Substitutions in a minibinder against a putative pre-16S rRNA nuclease

The target was a putative pre-16S rRNA nuclease from Synergistales.

Target sequence: MSRILALDIGSKRIGVAVSDPLGCFAQGIGFIPMNKSWFNKLDEYVASLNITMLLVGYPLRTNGSPGPEAEKIKGIAQELKERYPHLSLELWDERFTTAIAQQVLLEGNVSRKKRKNKVDQLAAALILQNYLDHTRGV

Starting binder sequence: SELERLRKMWSKMLKKAKKEVDFSEKDLKLIEEIEELIKKGDKTIKKGKKFTRKHQYVFYQIQEVTKPIFLAQ

A model of the two together, with the target as the first chain:
Amino acid sequence: MSRILALDIGSKRIGVAVSDPLGCFAQGIGFIPMNKSWFNKLDEYVASLNITMLLVGYPLRTNGSPGPEAEKIKGIAQELKERYPHLSLELWDERFTTAIAQQVLLEGNVSRKKRKNKVDQLAAALILQNYLDHTRGV
Amino acid sequence: SELERLRKMWSKMLKKAKKEVDFSEKDLKLIEEIEELIKKGDKTIKKGKKFTRKHQYVFYQIQEVTKPIFLAQ
Repeated sequence: MSRILALDIGSKRIGVAVSDPLGCFAQGIGFIPMNKSWFNKLDEYVASLNITMLLVGYPLRTNGSPGPEAEKIKGIAQELKERYPHLSLELWDERFTTAIAQQVLLEGNVSRKKRKNKVDQLAAALILQNYLDHTRGV
Repeated sequence: SELERLRKMWSKMLKKAKKEVDFSEKDLKLIEEIEELIKKGDKTIKKGKKFTRKHQYVFYQIQEVTKPIFLAQ
């Protein structure tokens, strides 16, 4: 059984989400601190969940042009392709997902402290769910 | 079928969430709506993408307590 692992790569933290093995639903499962060993933490997710594909959020401006972090994300994607040559990798539009995630948590009265820890994985889940809805028909 | 597996998974997740999360009456109504959408499968898979902002927080609460069920699939 195979899953898609989605990454929302930020400057301080990486939000992590995974699909069910049937590719229907996305669920946020945690975050990885952006530090020297973040690839090691990613290895643990990839190994433990039977991952066959990485989905990396791609920062676009509202008009669809590449955002200011786009080149950095492309560089990280190339490193990921080299580290996991057996996985497929796609970049996917992440416009508005962080703002939507924060709005969802605010509407639920989630405390500022809890929002800081949850927004990244919810944003990653929104990226992945959008991908699944777009590419997986009924 | 794959849809039956999904319905069973979500049924387990919703049962656990109702037990562990102190949902308001309003949120329990939203959960009931989600259960009906999941039962209708072929009519509602595309509608899952159309869940409004109000449903996203309830999904978040369900997911927070049901990660082990989801990951065990």

All structures and binding effects described here were predicted by computation, and none was measured in an experiment.

The first design made the substitution E64L in helix 4 of the binder, where the glutamate had formed a salt bridge with the target's K118. Predicted affinity was lower, and the starting binder remained the current lead. The variant could not be placed reliably on the target, but leucine has no charge to pair with a lysine, so losing the salt bridge was a plausible cause.

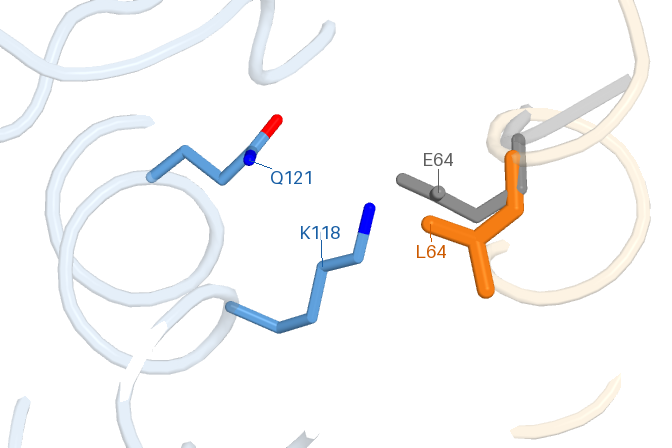
E64L is overlaid on the earlier pose near target K118 and Q121, with the old side chain in gray, the new one in orange and target residues in blue. Throughout, dashed lines are the polar contacts of just the one model drawn; a bond that most other predictions lack is treated as absent in the text.

T52R changed a helix 3 threonine that had no persistent contact with the target. This design was far superior by the score and became the current lead. The arginine lay against the target's Q129 and formed a salt bridge with its D133, while binder K49 and Y60 gained contacts with target V138 and L122, respectively. A long, positive side chain probably reached an acidic partner that threonine could not.

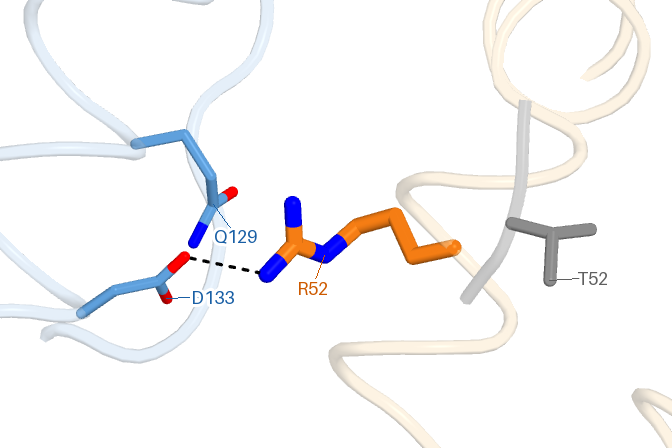
T52R is shown with target Q129 and D133, the old binder overlaid on the new pose.

With R52 in place, W10E replaced the helix 1 tryptophan that rested against the target's F25. It was predicted to impair binding and was dropped. Glutamate still touched F25, and binder K67 gained a contact with target Q27, but a small, charged side chain was probably a poor substitute for a broad ring against an aromatic surface.

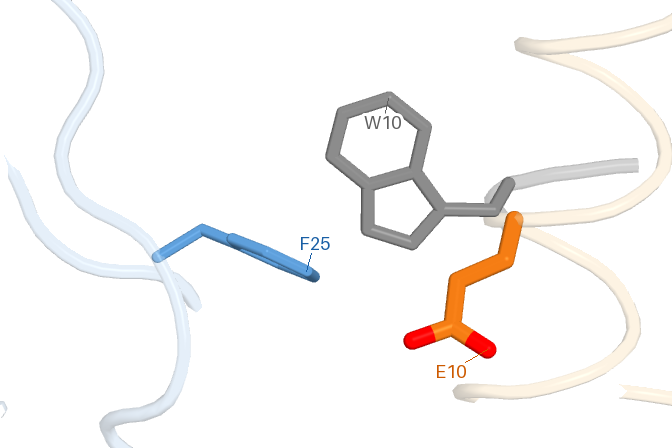
W10E is shown beside target F25.

L71P came near the end of helix 4, where the leucine touched the target's I29 and its backbone made a hydrogen bond to the target's R3. Predicted affinity was much lower, so leucine stayed. No dependable binding arrangement emerged for the variant. Proline lacks an amide hydrogen and restricts the backbone, so it may have distorted the turn that met R3.

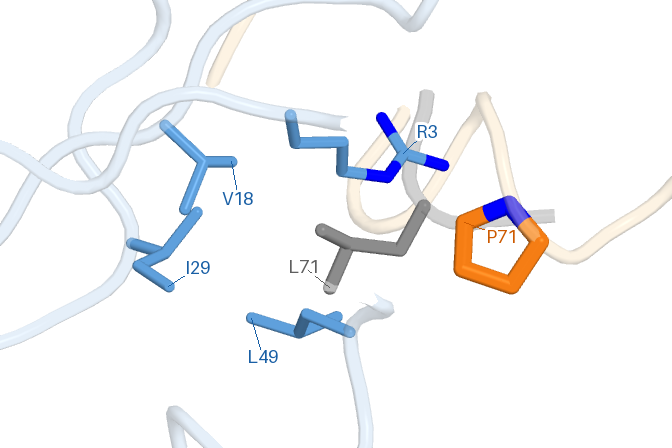
L71P is overlaid on the earlier pose among target R3, V18, I29 and L49.

L6A shortened a helix 1 leucine that sat against the target's L22, C24 and F25. The design was inferior to the current lead by the score. Alanine only grazed L22, and binder K49 lost its contact with target V138. A methyl group was likely too small to cover this hydrophobic stretch of loop.

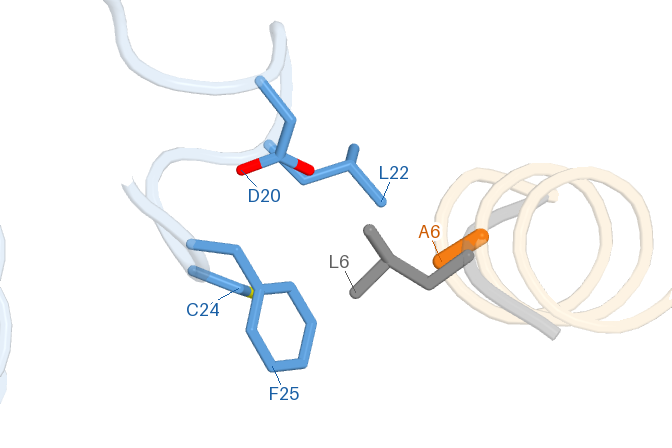
L6A is shown with target D20, L22, C24 and F25.

Q56L replaced a helix 4 glutamine that lay against the target's V104. It was predicted to impair binding severely and was not kept. Leucine retained V104 and also reached target L126, but the salt bridge between binder R53 and target D133 disappeared. The added hydrophobic contact may have come at the expense of polar interactions nearby.

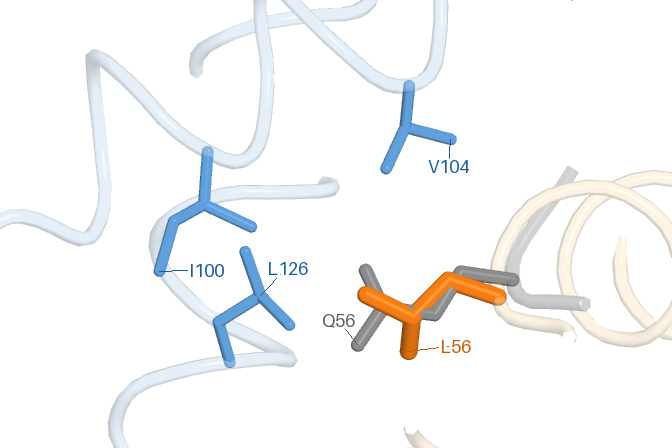
Q56L is shown with target I100, V104 and L126.

Q73K altered the binder's C-terminal residue, which had touched the target's P21. Predicted affinity was lower, and the current lead stood. Lysine found no lasting partner, although binder A72 gained a backbone hydrogen bond to target R3. The loss of the P21 contact may have mattered, as may the positive charge introduced near that arginine.

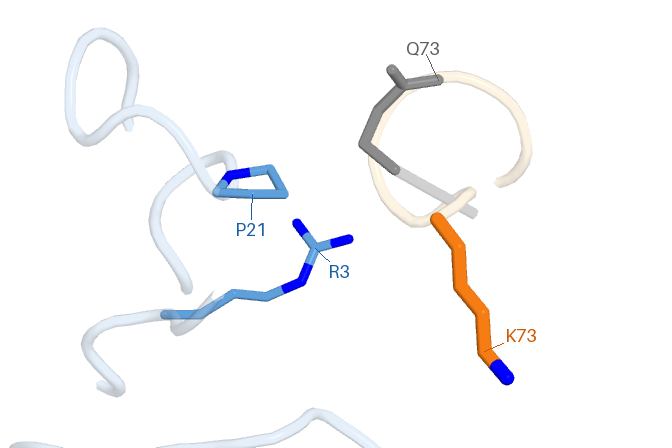
Q73K is shown with target R3 and P21.

The next design combined L3D in helix 1 with I45F in helix 3. The leucine had made no consistent target contact, while the isoleucine had touched the target's V138. The pair was predicted to improve binding, and both substitutions joined T52R in the current lead. Binder D3 stayed clear of the target, whereas F45 met target F25. Binder K47 picked up target V138 and binder Q63 gained a hydrogen bond to target Q27, though binder R52 left target Q129 and binder R53 lost its salt bridge to target D133. Aromatic packing could have helped, as could an aspartate near the start of a helix, but neither substitution was tested alone.

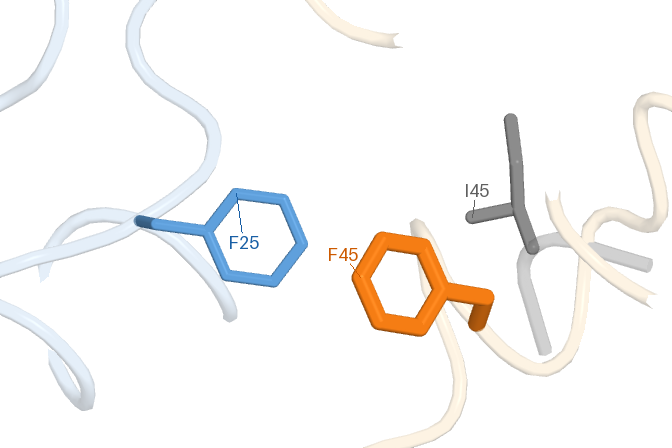
I45F is shown with target F25, the old binder overlaid on the new pose.

Q56L was then paired with V58I, both in helix 4. The glutamine had contacted the target's V104, and the valine had no regular partner on the target. The design was far inferior by the score, and neither substitution was retained. L56 again touched target V104 and L126, while I58 stayed out of the interface. The earlier result made Q56L the likelier cause, although this design alone could not separate the two.

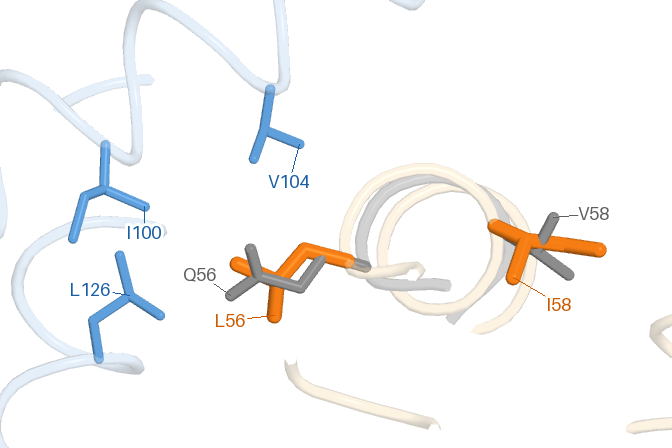
Q56L and V58I are shown with target I100, V104 and L126.

Q56L was next made by itself on the same lead, again replacing the glutamine beside the target's V104. Predicted affinity was much lower, so V58I was not needed for the decline. Leucine met target V104 and L126 as before, and binder Q63 lost a hydrogen bond to target Q27. Since the current lead already lacked the salt bridge from binder R53, losing that bridge could not be the general explanation for leucine's effect.

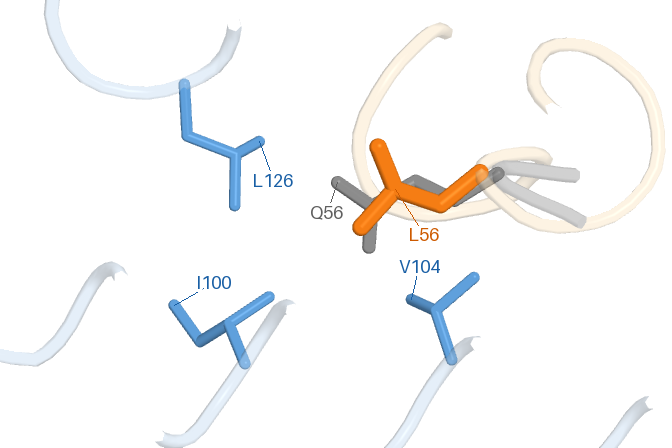
Q56L is shown near target I100, V104 and L126.

W10F exchanged the helix 1 tryptophan on the target's F25 for a smaller aromatic residue. It was predicted to impair binding greatly, and tryptophan was retained. Phenylalanine still met F25, but binder K47 and K49 lost, respectively, a contact and a hydrogen bond with target V138, and binder Q63 lost a hydrogen bond to target Q27. Together with W10E, this suggested that touching F25 was not enough, and that tryptophan's size and shape helped seat the binder.

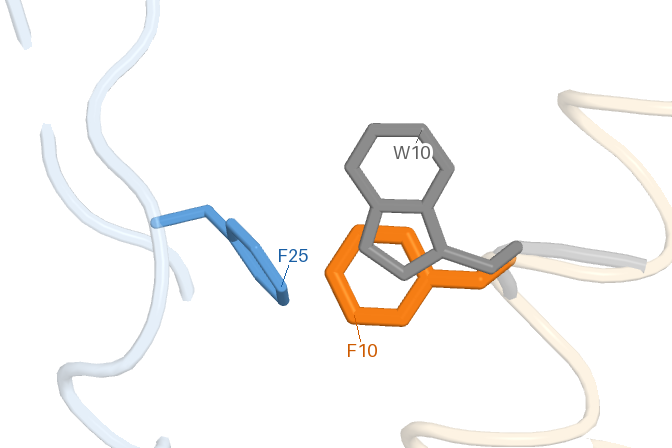
W10F is shown beside target F25.

F70Y added a hydroxyl to a helix 4 ring that nestled among the target's V18, S19, D20, F25 and Q27, with its backbone hydrogen-bonded to target R3. The design was far inferior to the current lead by the score. Tyrosine kept the R3 bond and made new hydrogen bonds to the backbone of V18, D20 and F25, but its ring no longer lay against F25. Those bonds may not have repaid the cost of stripping water from the hydroxyl and disturbing the ring's fit.

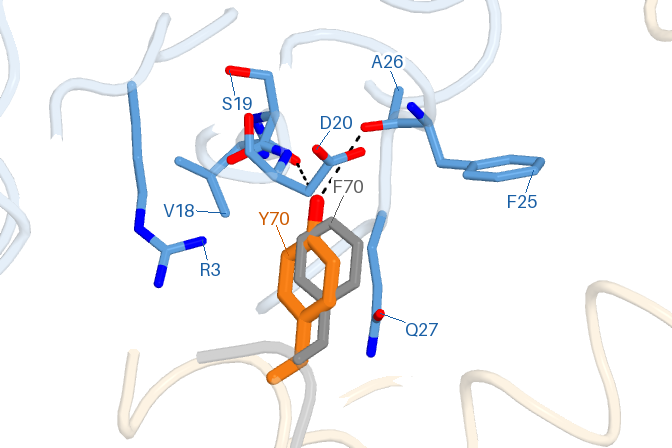
F70Y is shown among target R3, V18, S19, D20, F25, A26 and Q27.

F70I put a branched aliphatic residue in the same site, in place of the ring that touched target V18, S19, D20, F25 and Q27. Predicted affinity was lower, and phenylalanine stayed. Isoleucine held on to D20, Q27 and the backbone bond to target R3, but lost V18, S19 and F25. Helix 1 contacts also shifted, with binder M9 meeting the target loop. Isoleucine probably filled the site less completely, and like tyrosine it gave up the packing against F25.

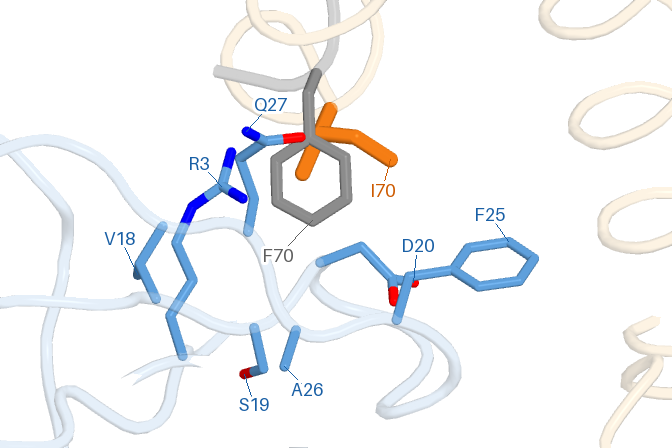
F70I is shown among target R3, V18, S19, D20, F25, A26 and Q27.

L6K returned to the helix 1 leucine that contacted the target's L22, C24 and F25. It was predicted to impair binding sharply and was set aside. Lysine kept L22 and C24 but not F25, which binder F45 also lost, and interactions of binder K47 and K49 with target V138 fell away. As with alanine, poorer cover of the hydrophobic loop was a likely cause, here perhaps compounded by a charge.

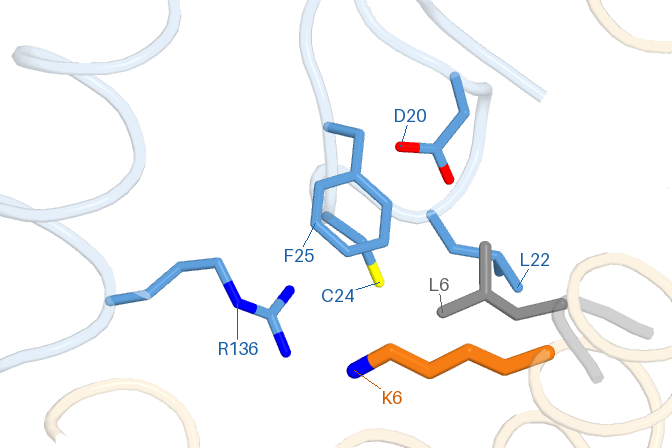
L6K is shown with target D20, L22, C24, F25 and R136.

K43F changed a lysine in the binder loop before helix 3 that had no sustained contact with the target. The design was superior by the score and became the current lead. Phenylalanine did not engage the target either, but contacts elsewhere rearranged. Binder E2 formed a salt bridge with target R136 and binder M9 met target D20 and C24, while binder L6 left target L22 and F25 and binder F45 also left F25. The effect was presumably indirect, perhaps through the way the binder's helices sat together, and the contacts did not settle the reason.

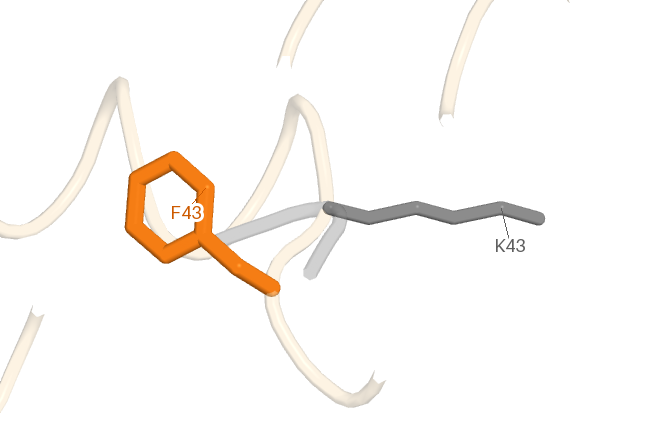
K43F is shown with no target residue close enough to be drawn.

Y57F removed the hydroxyl from a helix 4 tyrosine that lay across the target's V104, E107, G108 and V110. Predicted affinity was much lower, so tyrosine was kept. Phenylalanine lost E107 while retaining the others, and among several more distant changes the salt bridge from binder E2 to target R136 disappeared. The hydroxyl probably suited the polar edge of this patch, although no hydrogen bond from it was evident.

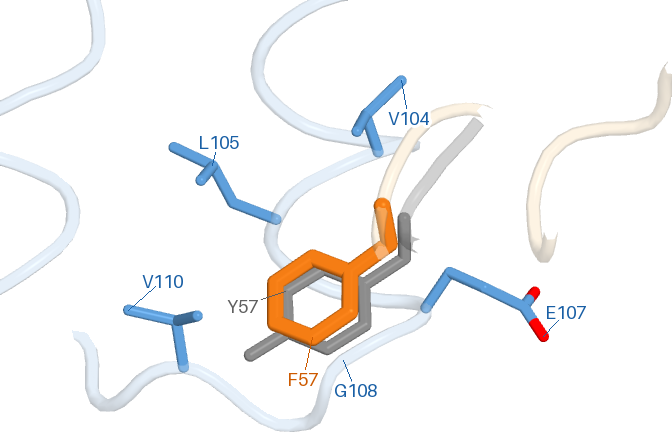
Y57F is shown with target V104, L105, E107, G108 and V110.

F45R replaced the helix 3 phenylalanine, which in the current lead rested on the target's C24 and R136. The design was inferior by the score and was not carried forward. Arginine kept both contacts, reached target V138 and hydrogen-bonded to the backbone of target G23, but it also brought a positive charge close to R136. That repulsion may have outweighed the added interactions.

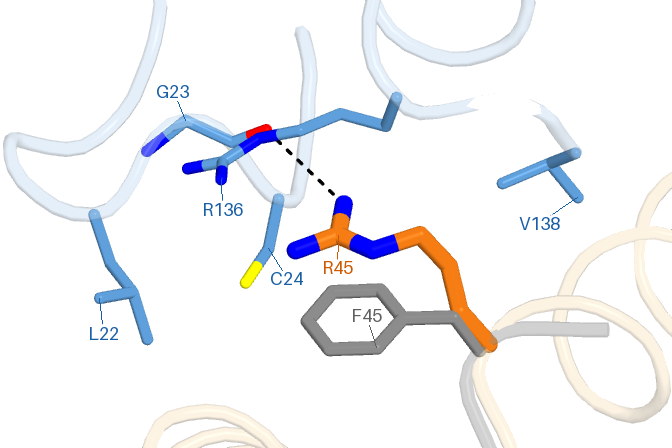
F45R is shown with target L22, G23, C24, R136 and V138.

Q56T put a shorter polar residue in place of the helix 4 glutamine on the target's V104. It was predicted to impair binding strongly, and glutamine stayed. Threonine still touched V104, but despite some gains elsewhere, binder E2 lost its salt bridge to target R136 and binder M9 lost target D20 and C24. Since leucine had also fared badly, the position may need glutamine's combination of length and polarity, though its local contacts did not show why.

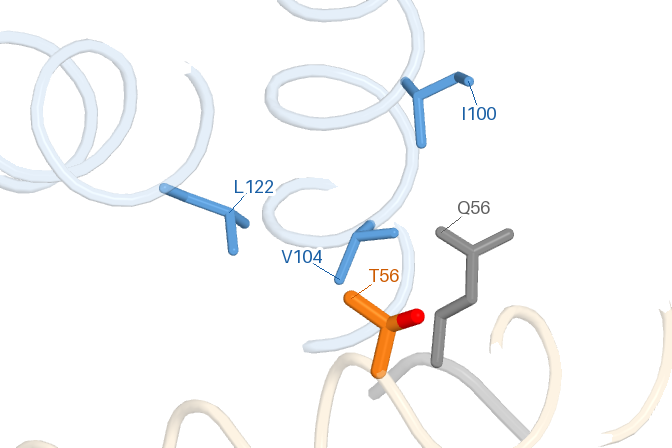
Q56T is shown with target I100, V104 and L122.

The best design overall was the one that added K43F to T52R, L3D and I45F. It was far superior to the starting binder by the score, and its interface was predicted with confidence.

Final binder sequence: SEDERLRKMWSKMLKKAKKEVDFSEKDLKLIEEIEELIKKGDFTFKKGKKFRRKHQYVFYQIQEVTKPIFLAQ

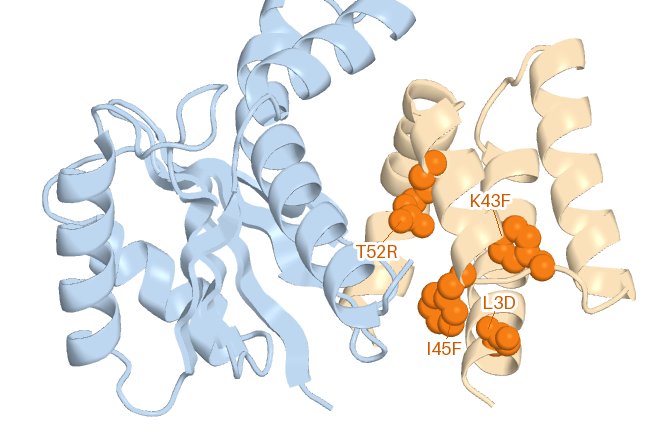
The whole final complex is shown with the target in pale blue, the binder in pale orange and the side chains from L3D, K43F, I45F and T52R as orange spheres.

Taken together, the predictions favored a binder that covered the target loop around C24 and F25 with sizeable hydrophobic side chains: leucine at binder position 6, tryptophan at 10 and phenylalanine at 70, with L71 alongside on target I29 and an intact backbone to meet target R3. Around the target's V104 they favored glutamine at binder position 56 and tyrosine at 57. They also favored complementary charges, with binder R52 against target D133 and binder E64 against target K118, and a terminal glutamine on target P21. Binder F43 appeared to help indirectly, while the gain from D3 and F45 was established only for the pair.

The predictions argued against shrinking or charging binder positions 6 and 10, removing the charge at 64, putting proline at 71 or lysine at 73, and placing arginine at 45 beside the target's R136. They also disfavored leucine or threonine at 56 and isoleucine at 70, and they treated tyrosine and phenylalanine as distinct choices, favoring the hydroxyl at 57 and a bare ring at 70.